Client: The target is a glucosaminidase domain-containing protein from Dielma fastidiosa: MTNSGVDAPVDQVITPYDKIECFIVEKGLSLSIPNFYILALDYEIDPAFALATWILETGWGKDEGWQTRNNPGGIKCGETYCAFASKDEGLAMMFYTLHQYTHGLISWIGTKTTISEIRNTWNPASDDSTQIYQLMKEIIKS

The starting design is an 88-residue minibinder: MLSEEDLKGVDPEEAKAFLKWLDRFGSIVTKRLVKLFGSAQALFKVFLEIVKERGVSPENAAEALSESESMNALAKAYAKLRKERRKQ

Modelled complex:
Amino acid sequence: MTNSGVDAPVDQVITPYDKIECFIVEKGLSLSIPNFYILALDYEIDPAFALATWILETGWGKDEGWQTRNNPGGIKCGETYCAFASKDEGLAMMFYTLHQYTHGLISWIGTKTTISEIRNTWNPASDDSTQIYQLMKEIIKS
Amino acid sequence: MLSEEDLKGVDPEEAKAFLKWLDRFGSIVTKRLVKLFGSAQALFKVFLEIVKERGVSPENAAEALSESESMNALAKAYAKLRKERRKQ
């Protein structure tokens, strides 16, 4: 079985810091690079996958969810989207959600470790796993 | 704030080198690194392993290793530590 494409696990590879840094700088993304990278390490998520997820969820950092609510994970608080006190706090919550999936910490969801498994759990209404994979390829090439 | 007192029982020159190397990251990132590895002592031991593997003396680490090189080495060290924890 191949570990490529959308079947690739998100918790096995640690994309090098310089690739993440180059991409964030080149695209002018509103992220603290060392803080983002350390969160990815701490929660055991490939930084390239985490960055692709952030890009898609925040519209390249331009959506209100990121700009004003500090909620890159699109996390719900009841019927509305959560608003976090800081961007670091919101990022930590995004990573925590990914971590819960990869470690099976939500019993009725189970363990989800590949791009497609996670994206179909995260966004069941629309399969965006190919878009995530293509973004990851662009990040890794930079 | 991290200081030599957080590293009691270690070579003072190595402690000084470690703190100089950490200065590049600032206090917020340093705090996150300490939490990531579990303690200032654990991070210090990782620093010593990094400089040994890179063939760099501790005193020269801040100049010899870029932020990117340092973070990549820290990522590799953390991945190894994570594997060791899972074997328990």

How does it sit?

Consultant: All structures and binding outcomes here are computed, not measured. On binder helix 2, Val29, Leu33 and Leu36 cover the target's Pro34, Ile38, Leu41 and Asp42, while Arg32 hydrogen-bonds to target Asn35 and pairs with Asp88.

On helix 5, Glu67, Ser68 and Asn72 hydrogen-bond to the target's Tyr17 and Asp18. Binder Met71 lies against target Tyr17, Pro34, Tyr37 and Ile38. Farther along, Ala75 and Tyr78 meet target Leu41, and Arg82 and Arg86 form salt bridges with target Glu44. This design is our first template, the best so far against which a variant is compared.

Client: Say we put p.Ala75Pro into the binder. Gain, loss, or no real change in predicted binding?

Consultant: No real change, so the template stays. Alanine touches target Leu41, and proline adds Ile14 and Tyr37. That extra nonpolar contact may be offset by proline's strain on a helix, or by binder Ser68 trading its hydrogen bond to target Asp18 for one to Glu21.

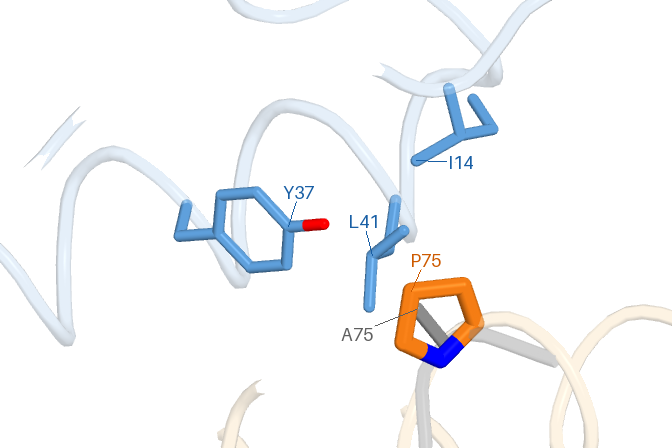
Binder p.Ala75Pro, with the old side chain gray, the new one orange, and target Ile14, Tyr37 and Leu41 blue. Each close-up shows one of several predicted models, with close polar atoms joined by dashes; the text goes by what most predictions agree on, which may be fewer bonds.

Client: Does p.Ile28Arg + p.Glu67Trp + p.Arg86Leu represent a predicted improvement?

Consultant: No, a large regression. Trp67 rests on target Tyr17 and Pro34 but lacks glutamate's hydrogen bond, and Leu86 gives up the salt bridge to target Glu44. Arg28, on helix 2, only grazes target Asp88, as isoleucine grazes Asn35. The lost polar bonds may matter, though no single change can be blamed.

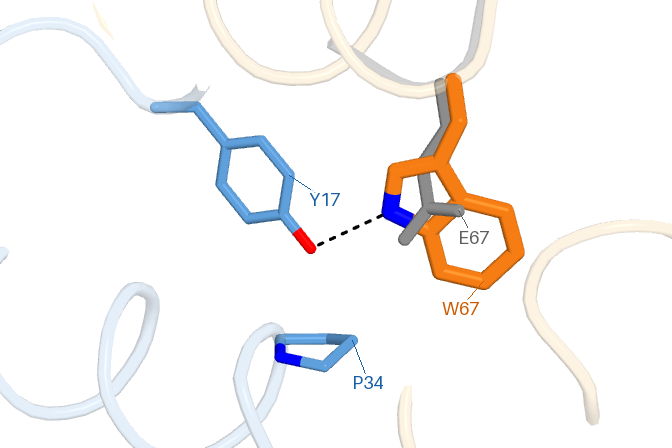
Binder p.Glu67Trp beside target Tyr17 and Pro34.

Client: Should p.Leu33Ile + p.Glu67Arg + p.Ala79Tyr bind less or more avidly than the template?

Consultant: Less avidly, by prediction. Ile33 keeps leucine's contact with target Ile38, and Tyr79 settles against target Ile14, which alanine hardly reaches. Arg67, however, lets go of target Tyr17, a plausible cost.

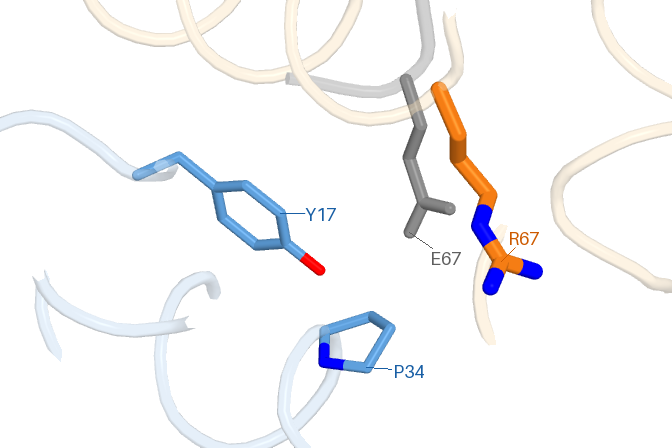
Binder p.Glu67Arg with target Tyr17 and Pro34.

Client: Is p.Glu67Asp predicted to bind more strongly?

Consultant: No, it appears to bind more weakly. Aspartate keeps the charge but is one carbon shorter, and it scarcely reaches target Tyr17, losing the hydrogen bond. This isolated change suggests that reach matters here.

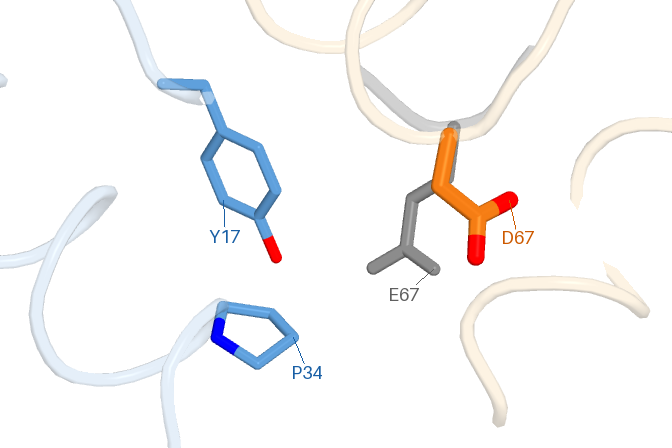
Binder p.Glu67Asp near target Tyr17 and Pro34.

Client: Suppose we introduce p.Leu36Arg. Gain, loss, or no real change?

Consultant: A predicted gain, and this becomes the template. Leucine lies against target Leu41 and Asp42, whereas arginine forms a salt bridge with Asp42 and a hydrogen bond to its backbone. A positive side chain probably suits that acidic spot better. Binder Arg32 also switches its salt bridge from target Asp88 to Asp42, while Ile28 moves against target Asn35 and Asp88.

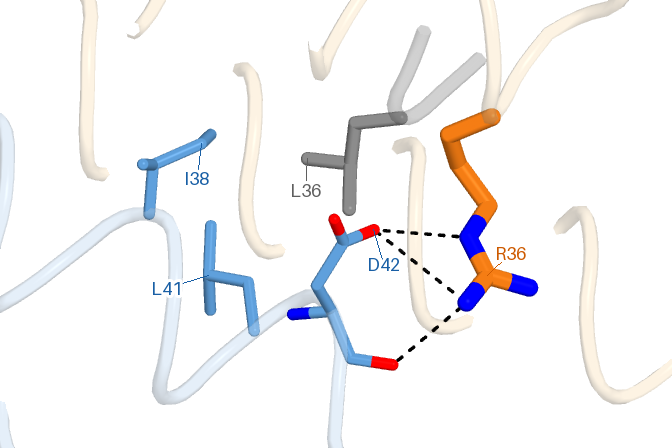
Binder p.Leu36Arg with target Ile38, Leu41 and Asp42.

Client: Is p.Ile28Lys + p.Arg32Gln + p.Glu63Lys an improvement?

Consultant: No, a large predicted regression, with no reliable binding position. Neutral glutamine cannot reproduce Arg32's salt bridge to target Asp42, and lysine replaces Ile28's packing surface with a flexible, charged chain. Glu63, on helix 4, has no lasting target contact in the template. Their separate effects are unknown.

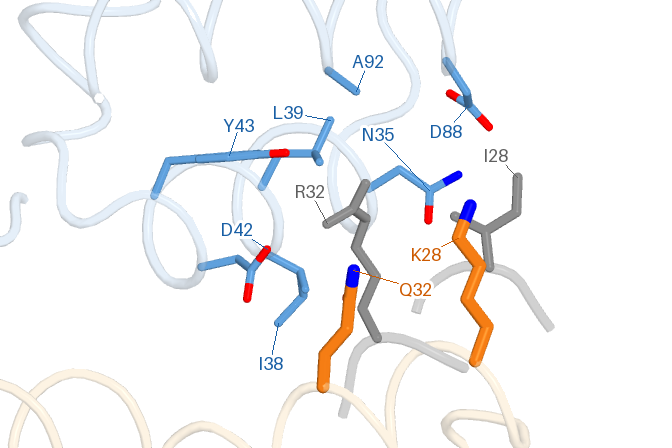
Binder p.Arg32Gln and p.Ile28Lys around target Asn35, Ile38, Leu39, Asp42 and Asp88.

Client: Would p.Phe25Tyr bind less or more avidly?

Consultant: Less avidly, the prediction says. Phenylalanine, on helix 1, only brushes target Asn35. Tyrosine reaches target Pro34, but binder Ile28 loses Asn35 and Tyr78 loses Ile38. The added hydroxyl may shift neighboring packing.

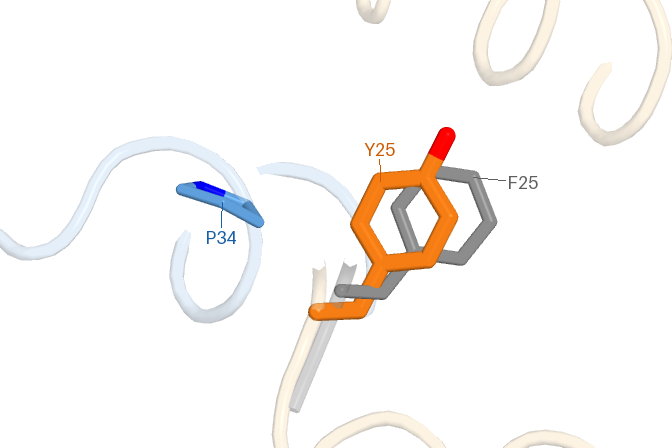
Binder p.Phe25Tyr beside target Pro34.

Client: Is p.Arg32Tyr + p.Arg36Lys + p.Glu67Asp predicted to bind more strongly?

Consultant: No, it appears far weaker, and the model cannot place it confidently. Tyr32 removes a charge facing target Asp42, and Lys36 keeps its charge but has fewer hydrogen-bonding options than arginine. Asp67 is already unfavorable alone, so both contacting helices may suffer.

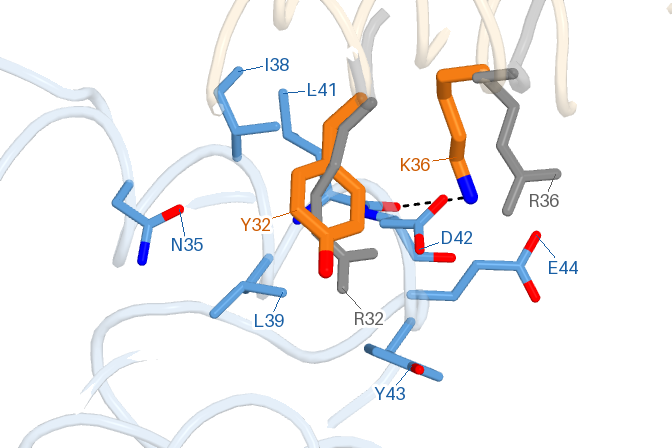
Binder p.Arg32Tyr and p.Arg36Lys near target Ile38, Leu39, Leu41 and Asp42.

Client: Say we make p.Arg32Tyr + p.Arg36Tyr + p.Asn72Leu. Gain, loss, or no real change?

Consultant: A large predicted loss, again without a dependable arrangement. Neither tyrosine can form a salt bridge with target Asp42, and leucine cannot make Asn72's side-chain hydrogen bond to the backbone of target Tyr17. Any of these could contribute.

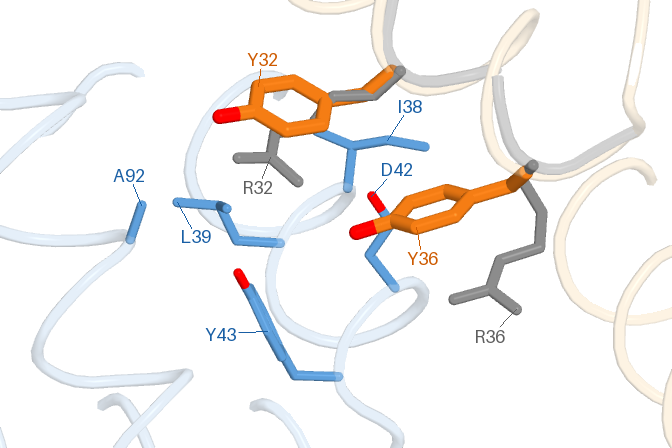
Binder p.Arg32Tyr and p.Arg36Tyr, laid onto the template's pose, near target Ile38, Leu39 and Asp42.

Client: Does p.Arg82Lys improve predicted binding?

Consultant: No, it is a large regression. In this template arginine simply rests against target Glu44, and lysine actually adds a salt bridge there, so the local contacts don't explain the result. Farther away, binder Arg32 loses its bridge to target Asp42, and Ile28 leaves Asn35 and Asp88, perhaps reflecting a shift of the whole binder.

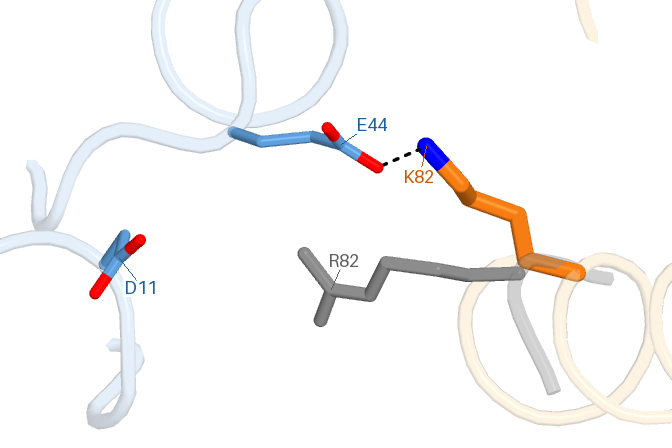
Binder p.Arg82Lys with target Asp11 and Glu44.

Client: Is p.Met71Arg expected to bind less or more avidly?

Consultant: Far less avidly, with no convincing placement. Methionine sits among target Tyr17, Pro34 and Tyr37. Burying a charge in that largely nonpolar patch is probably costly.

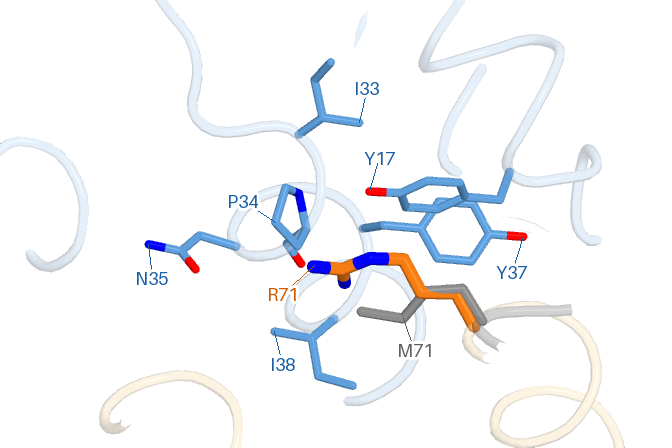
Binder p.Met71Arg, laid onto the template's pose, among target Tyr17, Pro34, Tyr37 and Ile38.

Client: Is p.Phe25Thr predicted to bind more strongly?

Consultant: No, it appears weaker. Phenylalanine's faint contact with target Asn35 disappears, and binder Ile28 and Leu33 slip off target Asn35 and Ile38. Since tyrosine also fares worse, Phe25 may support the binder's own packing in a way that neither more polar replacement does.

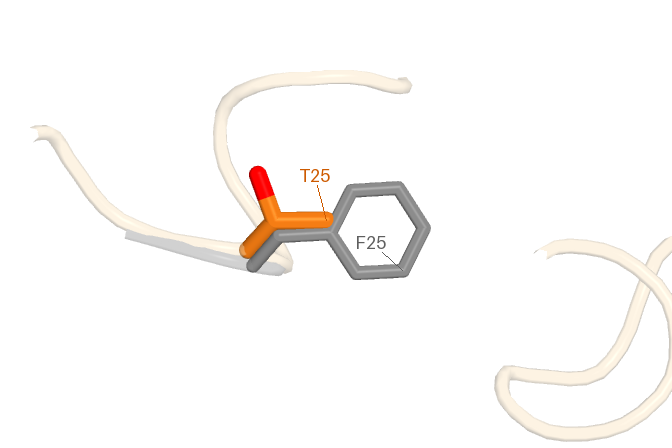
Binder p.Phe25Thr, with no target residue near enough to draw.

Client: Imagine p.Glu67Arg + p.Asn72Ile + p.Ala75Phe. Gain, loss, or no real change?

Consultant: A large predicted loss, and the binding position becomes uncertain. The changes at 67 and 72 replace side chains that hydrogen-bond to target Tyr17. Phenylalanine may also crowd target Leu41 where alanine fits, but that is not tested alone.

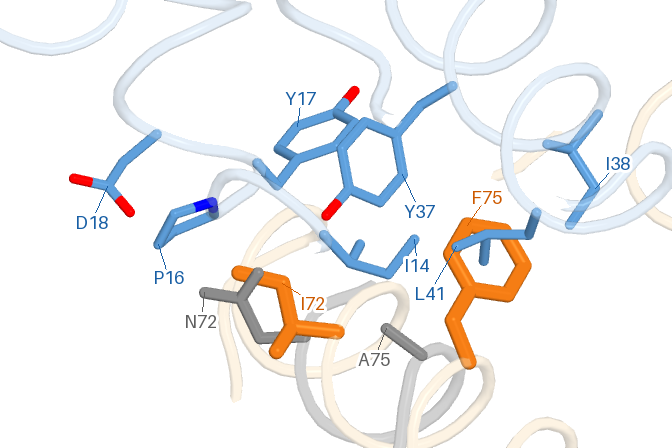
Binder p.Ala75Phe and p.Asn72Ile, laid onto the template's pose, near target Pro16, Tyr17, Tyr37 and Leu41.

Client: Does p.Ile28Tyr + p.Leu33Phe + p.Glu67Ile represent an improvement?

Consultant: No, a predicted regression. Tyr28 extends its packing to target Ile38 and Leu39, and Phe33 adds Leu41. But Ile67 touches target Tyr17 without a hydrogen bond, binder Met71 loses target Pro34, and Tyr78 loses Ile38 and Asp42. The larger rings may gain contact at their neighbors' expense.

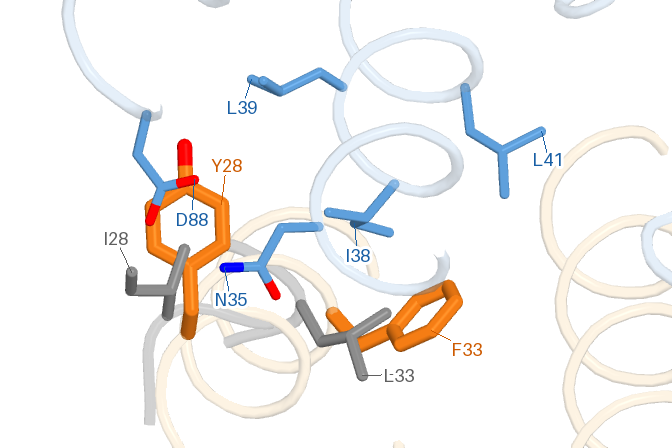
Binder p.Ile28Tyr and p.Leu33Phe against target Asn35, Ile38, Leu39, Leu41 and Asp88.

Client: Would p.Ile28Leu + p.Ser68Ala + p.Met71Phe bind less or more avidly?

Consultant: More avidly, by prediction, and all three changes enter the template. Leu28 keeps the contacts with target Asn35 and Asp88. Ala68 gives up serine's hydrogen bond to the target Asp18 backbone but nestles against Tyr17 and Asp18, while binder Asn72 regains a hydrogen bond to Asp18. Phe71 meets the same target Tyr17, Pro34 and Tyr37 as methionine. A rigid ring may fit there better, and alanine favors helices, but the credit cannot be divided.

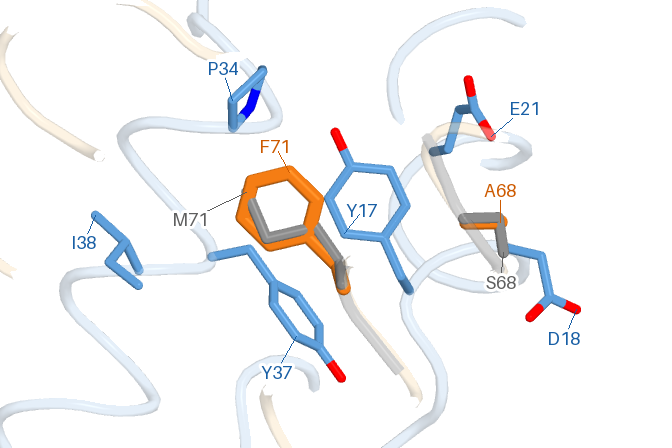
Binder p.Met71Phe and p.Ser68Ala with target Tyr17, Asp18, Pro34 and Tyr37.

Client: Is p.Arg32Tyr + p.Glu67Ile + p.Phe71Leu predicted to bind more strongly?

Consultant: No, it appears far weaker, with no trustworthy docking position. The variant removes the groups that form the salt bridge to target Asp42 from position 32 and the hydrogen bond to Tyr17 from position 67. It also shrinks the side chain in the nonpolar patch. The template stays.

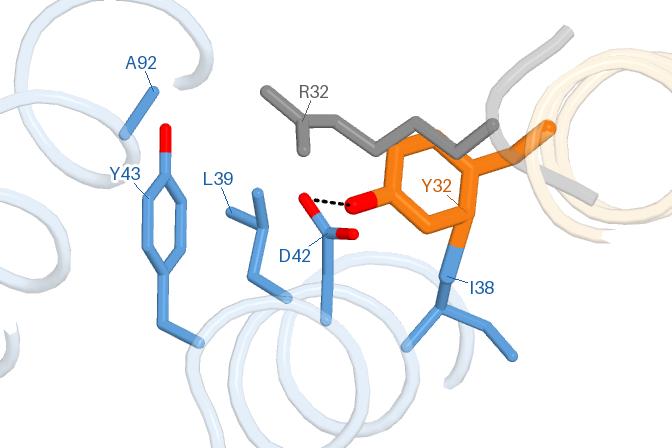
Binder p.Arg32Tyr near target Ile38, Leu39 and Asp42.

Client: Which design comes out best overall?

Consultant: The one carrying p.Ile28Leu + p.Leu36Arg + p.Ser68Ala + p.Met71Phe, which has a confidently modelled interface and is predicted to bind far better than the start: MLSEEDLKGVDPEEAKAFLKWLDRFGSLVTKRLVKRFGSAQALFKVFLEIVKERGVSPENAAEALSEAESFNALAKAYAKLRKERRKQ

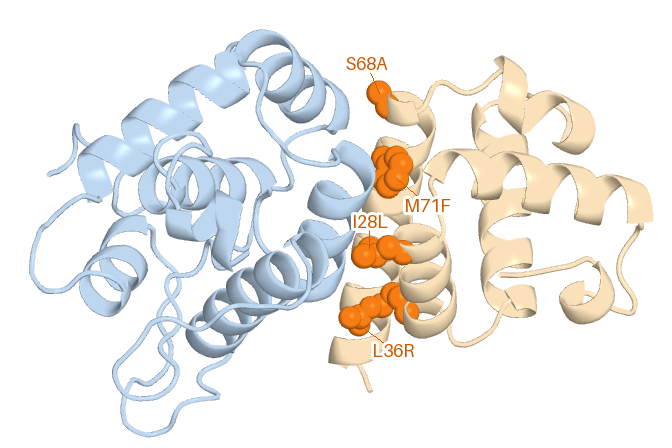
The final complex, with the target pale blue, the binder pale orange, and side chains that differ from the start as orange spheres.

Client: So what does this target want from a binder?

Consultant: The predictions favor arginines at binder positions 32 and 36, facing target Asp42, and a large nonpolar side chain at 71, against target Tyr17, Pro34 and Tyr37. The best design has phenylalanine there, together with leucine at 28 and alanine at 68. They also favor keeping Glu67 and Asn72 to hydrogen-bond with target Tyr17, and Arg82 beside target Glu44. Binder Val29, Leu33, Ala75 and Tyr78 supply the packing around target Ile38 and Leu41.

They argue against a positive charge at 71, a shorter acid at 67, lysine at 82, and tyrosine or threonine in place of Phe25. Every variant replacing Arg32, Glu67 or Asn72 is predicted to bind worse, though mostly in combinations, and added bulk does not make up for lost polar bonds in any of them.